# A helical minibinder on the sheet of a YbjN domain protein

The surface we are looking at is a stretch of beta sheet, bordered by loops and a short helix near the end of the chain. It belongs to a YbjN domain-containing protein from Corynebacterium argentoratense, and our binder is a 68-residue helical miniprotein.

Here is the target: MPTNSTNDSAHPDACTPVDAERIRAFTYKLGVTATLNGSTVAYAYPEATFGFSVLDIPQQPQQLVSEAVWSSAVPTQDAPLVLAACNEWNLHNITPALHFIEPGGDHAGYLALRMHRSAIVDAGLSDNQLGAFITTTIELGRRCCAWLETQLPNAINAADVKGQ

And here is the starting binder: MRKEISGDEFLKRFQEKRKERGLPPLQIDPVDEAIIANGEPPKVKYLAEVFLGEDPENKEIIKEIFDE

Predicted complex (target, then binder):
Amino acid sequence: MPTNSTNDSAHPDACTPVDAERIRAFTYKLGVTATLNGSTVAYAYPEATFGFSVLDIPQQPQQLVSEAVWSSAVPTQDAPLVLAACNEWNLHNITPALHFIEPGGDHAGYLALRMHRSAIVDAGLSDNQLGAFITTTIELGRRCCAWLETQLPNAINAADVKGQ
Amino acid sequence: MRKEISGDEFLKRFQEKRKERGLPPLQIDPVDEAIIANGEPPKVKYLAEVFLGEDPENKEIIKEIFDE
């Protein structure tokens, strides 16, 4: 005899395709406003904005990709510290992958730190899997930013860099 | 000197400036574009330089926009 109730999960275990609408749906669970820009969703935090997109490269499995840039810029004279910090983080943390780049313009003379994470999603993700990816990406990325504050004492808020 | 515009306003002006120079619209990586668009206004210039500033023409356009 069947019971009158079943375990009714509003987040079924089925893996369904990932798209921007599904990613944006987590706004209300994260307590921050997400924006949708075309097929990409962004979650803004003071120390970094986290962008999420589904990437389709021919002959490769579909990927869910996250990128973020730390809000602080580091003077280029500290490049050895930045390299050491990136190596140290990546040695001990699978995600996010951390690297630096050299911006141009008024931020010439500074280095920027960029965080990256991806997962193969061509078989789809359940709601729980997608939620876990988004929340851990943001949590670990914010942890990386906080850690960078402890490693790079000369970093300054990029908004405070004066143009010439 | 104007230093604070929204990321969406920046992206709109950026493509307009490219069109004025006879250039096609730039195909920006969707994740990079979203990060710029949602950047806090004081950081939009930095994000633009990080993602778009390698190309000398784009660098000049970024400078024009923020020097207005």

Every structure and every effect on binding is a computed estimate, and none has been tested at the bench. Each candidate is made from the current lead, the best design so far, and compared with it. We begin with the starting binder, which the model cannot place on the target with confidence.

## Facing the strands

Our first candidate combines D8E in binder helix 1 with I35V in helix 2. Without a settled pose, we have no contacts for the old residues. The model says the pair leaves binding about where it was. Binder E8 finds no steady partner, and V35 only grazes target T49, G51 and E67. These conservative mutations seem to offer little new grip, and we keep neither.

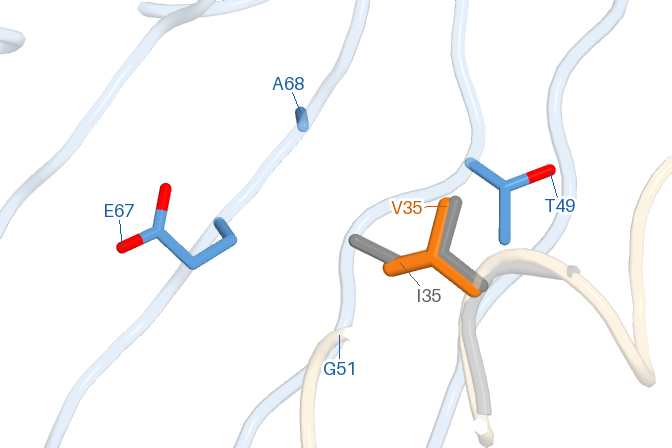
I35V near target T49, G51, E67 and A68, with the old side chain in gray, the new one in orange and target residues in blue. The close-ups each come from a single predicted structure, whose polar contacts are dashed; the text goes by what most predictions agree on, which may be fewer bonds.

Now take F51K in binder helix 3, again with no starting contacts to go on. If this mutation is made, the binder is predicted to bind worse. The pose stays uncertain, so contacts cannot tell us why, though a charged lysine may be a poor substitute for a hydrophobic ring. F51 stays.

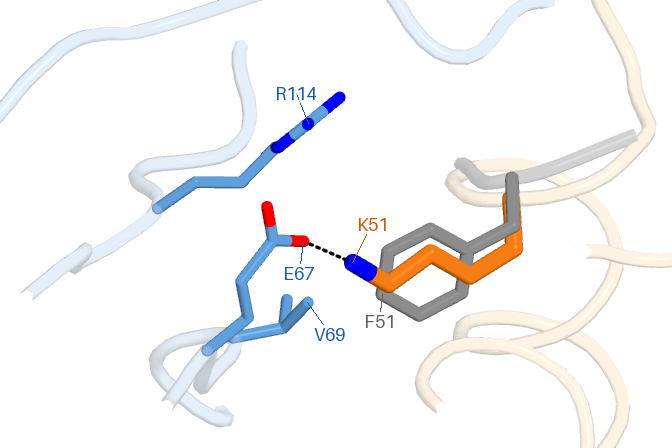
F51K near target E67, V69 and R114.

## Helix 3 and the rim of the sheet

Next come P42E and K43L, neighbors in binder helix 3 whose original contacts are likewise unknown. Following this pair, predicted binding is greatly enhanced, and we have a new lead. Binder E42 rests on target A159, while L43 covers A158 and A159. Leucine plausibly suits these small nonpolar residues better than lysine does, and removing proline may change how the helix forms. The mutations arrive together, so we cannot divide the credit.

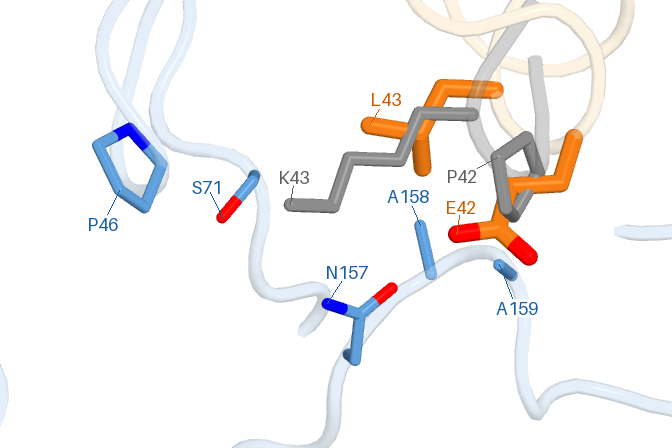
K43L and P42E beside target S71, N157, A158 and A159.

Binder K45 lies against target D106 and forms a salt bridge with it. We try K45R, and the model says the interface is about as strong as before. Arginine still leans on D106, although the salt bridge no longer appears. Another long, positive side chain seems to serve, but the current lead keeps its lysine.

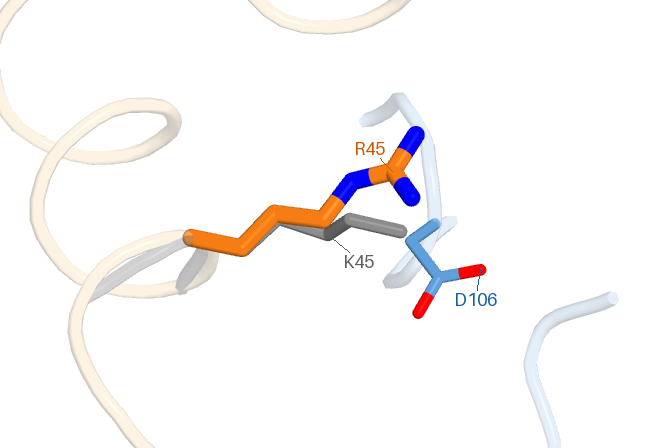
K45R beside target D106.

In the loop after helix 3, binder G53 just brushes target P103. If we make G53F, the binder is expected to bind about equally well. The ring settles against target G104 and G105, and binder V50 moves from target V69 to A112. Added contact need not bring a gain, perhaps because glycine's flexibility is lost in exchange. We retain G53.

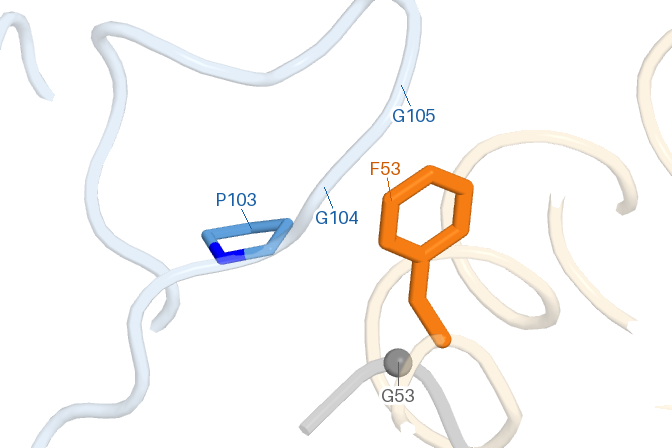
G53F near target P103, G104 and G105.

Binder Y46 nestles among target A73, P103, H107, A112 and A158. Following Y46K, predicted binding is sharply reduced, and the model can no longer place the binder reliably. The likely reason is that the broad ring fills a largely nonpolar site, which a slender, charged lysine would fill poorly. The tyrosine stays.

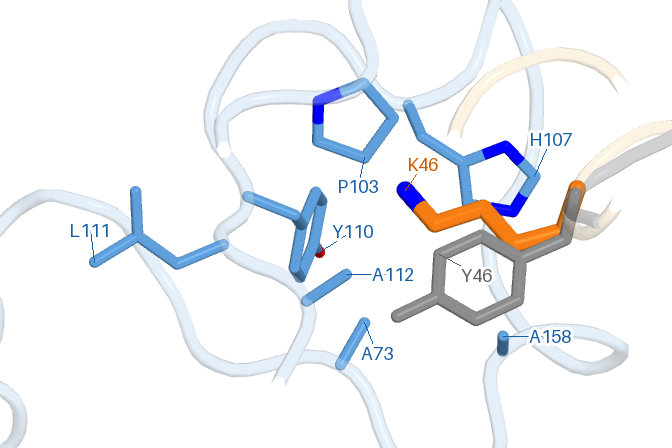
Y46K, laid onto the earlier design's pose, among target A73, P103, H107, A112 and A158.

## The contact faces of helices 2 and 3

In helix 2, binder V31 touches target G51, S53 and E67. Here the mutation is V31M, and the model says it greatly strengthens the interface. Methionine keeps G51 and E67 and, in place of S53, reaches target F52, V65 and S66. Elsewhere, binder A34 meets target N37, and binder V50 trades target V69 for A112. Glycine leaves space on the face of a sheet, and a long, flexible, nonpolar side chain probably fills it better than valine can. This becomes the current lead.

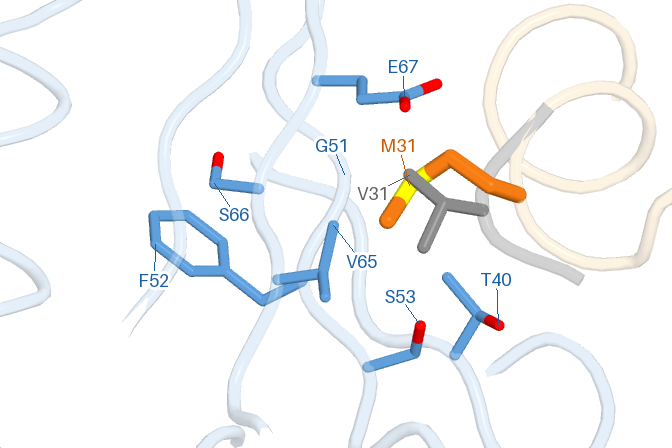
V31M over target G51, F52, S53, V65, S66 and E67.

Along the same helix, binder N38 hydrogen bonds to target T35 and sits against T35 and A42. If N38D is made, we expect weaker binding. Yet aspartate keeps those contacts and adds a hydrogen bond to the backbone of target A44, while binder V50 slips off target A112. The local contacts do not explain the decline; the cost may lie in partly burying a negative charge. We stay with asparagine.

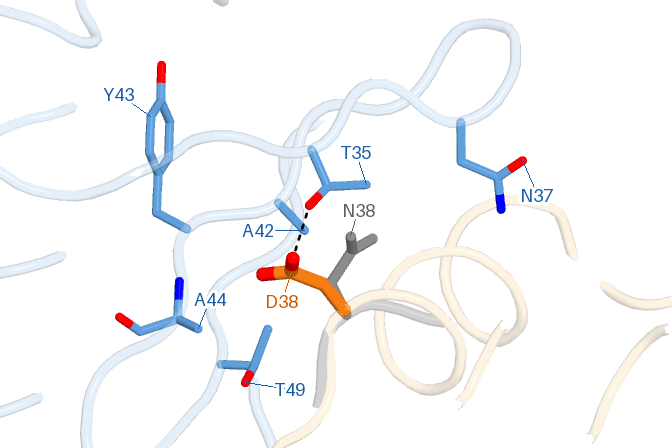
N38D near target T35, N37, A42 and A44.

Back in helix 3, binder E49 lies along target G104, G105 and D106. Its backbone hydrogen bonds with that of G104, and its side chain bonds to H107 and to the backbone of D106 and H107, despite the nearby negative charge of D106. Following E49F, computed binding falls steeply. Phenylalanine touches G105 and D106, but the hydrogen bonds are gone, as is binder V50's contact with target A112. This loop apparently wants an acceptor for its backbone NH groups, a role the ring cannot play. E49 is retained.

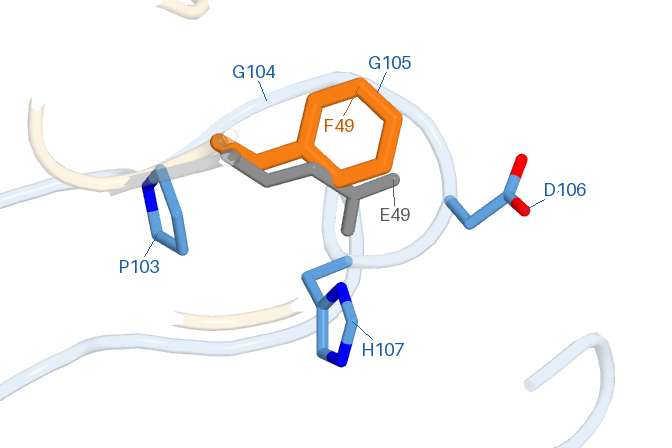
E49F against the target loop from P103 to H107.

We return to binder M31, spread across target G51, F52, V65, S66 and E67, and try M31N. The model says this weakens the interface severely. Asparagine hydrogen bonds to target S53 and to the backbone of S53 and V65, but of the former packing only E67 remains. Binder V50 also leaves target A112. With valine and asparagine both behind methionine, the site seems to reward nonpolar reach over hydrogen bonding, and we keep M31.

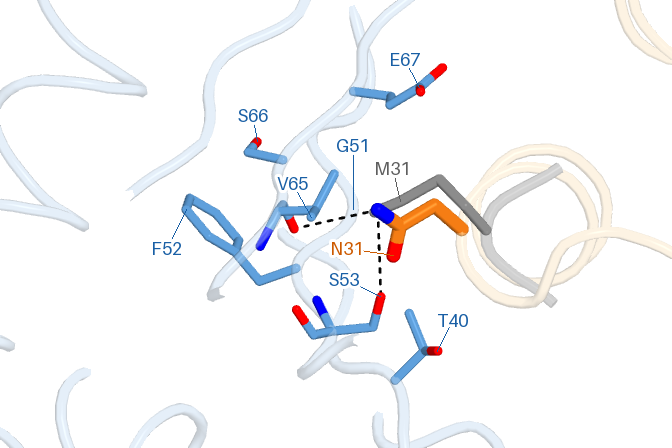
M31N over target G51, F52, S53, V65, S66 and E67.

In the current lead, binder L43 contacts target S71, A158 and A159. If we shorten it with L43A, binding is predicted to be worse. Alanine makes no lasting contact with the target, presumably because it cannot span the gap. So the leucine appears to contribute in its own right, and it stays.

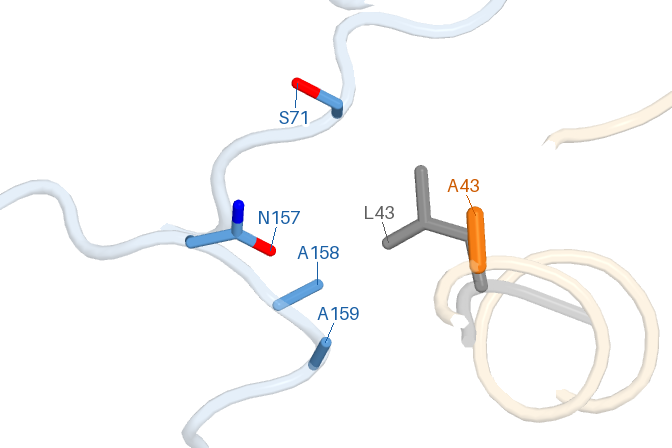
L43A facing target S71, N157, A158 and A159.

Binder I35 rests against target E67. Following I35F, predicted binding is greatly reduced, and no dependable pose emerges. We have no new contacts to inspect, but the ring may be too bulky to fit between helix and sheet. That would agree with the smaller valine making little difference earlier, albeit alongside D8E and in an unsettled design. We keep isoleucine.

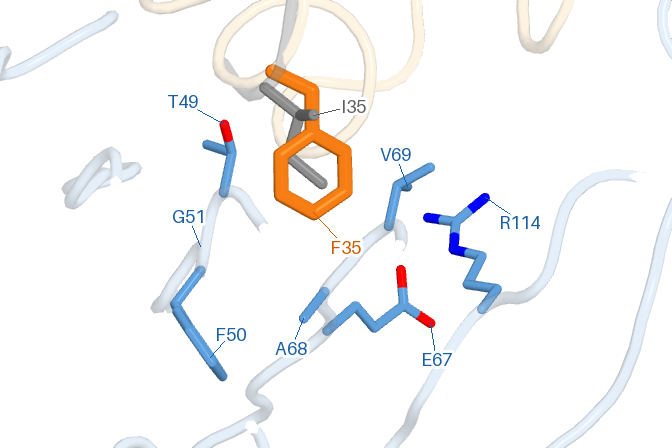
I35F near target T49, G51, E67, V69 and R114.

Binder F51 now lies on target V69 and R114, and the next candidate is F51L. The model says the interface holds at about the same strength. Leucine only skims those residues. Binder E49 loses its backbone bond with target G104 and its packing on D106, while binder N38 gains a backbone hydrogen bond with target T49, and binder Y46 bonds to the backbone of target S72. These shifts may offset each other. Recalling F51K, we can infer that hydrophobic character matters more here than the ring itself. The current lead is unchanged.

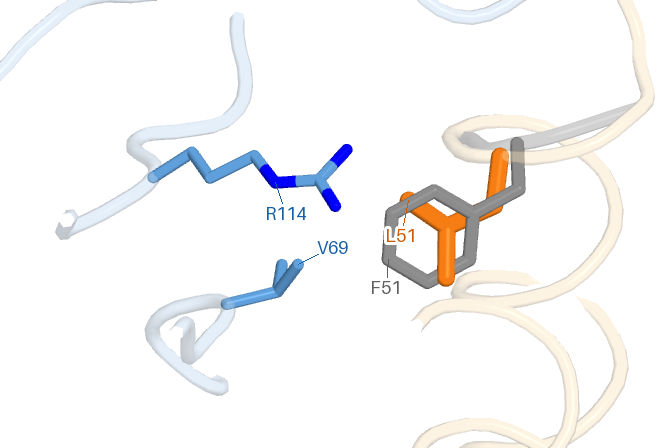
F51L beside target V69 and R114.

## The loop around target D106

What about K45S, at the binder lysine that packs and pairs with target D106? If this mutation is made, the binder should bind worse, by our prediction. Serine loses D106 and barely reaches target H107. Binder K63 picks up a salt bridge to D106, and binder V50 loses target A112. Since arginine was tolerated, length, positive charge or both probably count at this position. K45 remains.

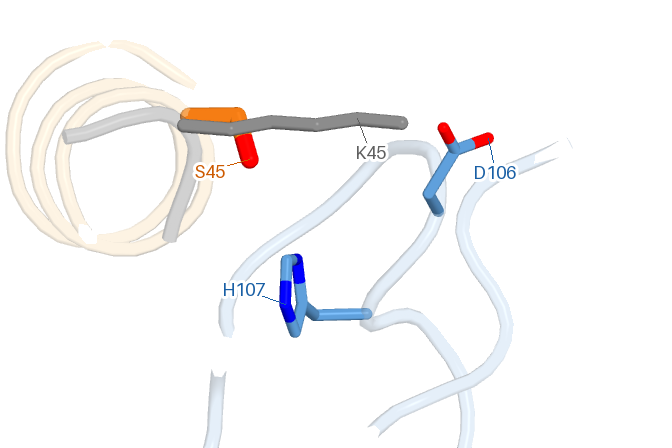
K45S near target D106 and H107.

From helix 4, binder K59 touches target G105. Following K59V, modelled binding is enhanced. Valine sits against both target G104 and G105, although binder F51 gives up its contact with target R114. A compact nonpolar side chain may lie more snugly on these glycines than a mobile, charged one. We carry V59 forward in the new lead.

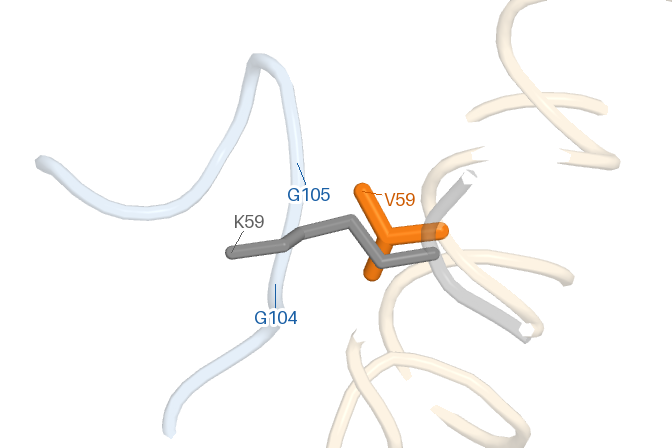
K59V against target G104 and G105.

## The strands around target T35

In this lead, binder N38 hydrogen bonds to both target T35 and N37, and packs against T35 and A42. We try N38D in this setting, and the model says it weakens the interface. Aspartate keeps the T35 and A42 contacts but loses the bond to N37, while binder F51 regains target R114. Asparagine can both donate and accept hydrogen bonds, whereas aspartate only accepts, which may add to the cost of its charge. N38 stays.

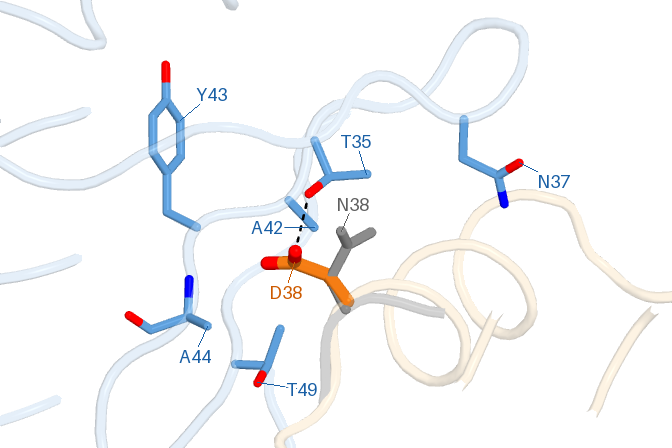
N38D among target T35, N37, A42 and A44.

Now we pair N38D with D8E. Binder N38 starts with those same contacts, and binder D8 only grazes target N37. If both mutations are made, predicted binding is worse. E8 brushes target T35, and D38 holds T35 and A42 while exchanging the N37 bond for one to the backbone of target A44. Binder I35 also gains contact with target T49. Because N38D is unfavorable alone, it is the likely cause, and we keep neither mutation.

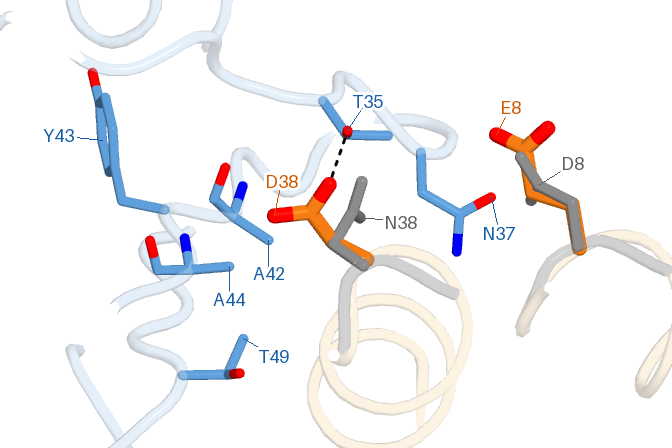
N38D and D8E, with target T35, N37, A42 and A44.

## What this surface asks of a binder

The best design overall carries V31M, P42E, K43L and K59V. It is predicted to bind far better than the starting binder, and the model places it with confidence.

Its sequence is: MRKEISGDEFLKRFQEKRKERGLPPLQIDPMDEAIIANGEPELVKYLAEVFLGEDPENVEIIKEIFDE

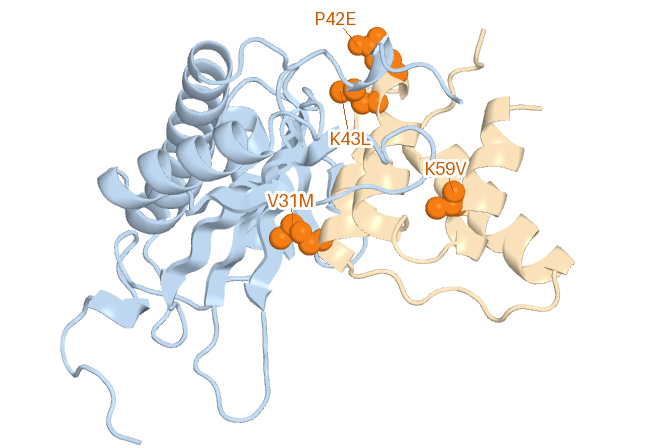
The final complex, with the target in pale blue, the binder in pale orange and side chains that differ from the start as orange spheres.

On binder helix 2, the predictions favor a long nonpolar side chain at 31, lying over target G51, F52 and V65 to E67. They favor a modest aliphatic residue at 35 and a neutral amide at 38, facing target T35 and N37. Binder D32 also forms a salt bridge with target R114, though it was never varied.

On helix 3, they favor leucine at 43 against target A158 and A159, tyrosine at 46 between target A73, H107, A112 and A158, and a hydrophobic residue at 51 near target V69. Binder L47 and V50, also never varied, extend that nonpolar face. For the target loop from G104 to H107, they favor lysine or arginine at binder position 45, a hydrogen-bonding glutamate at 49 and a compact valine at 59.

The predictions argue against lysine at binder positions 46 or 51, phenylalanine at 35 or 49, aspartate at 38, and shorter side chains at 31, 43 or 45. Throughout, they favor a side chain whose size and charge fit its site over one that merely adds a contact.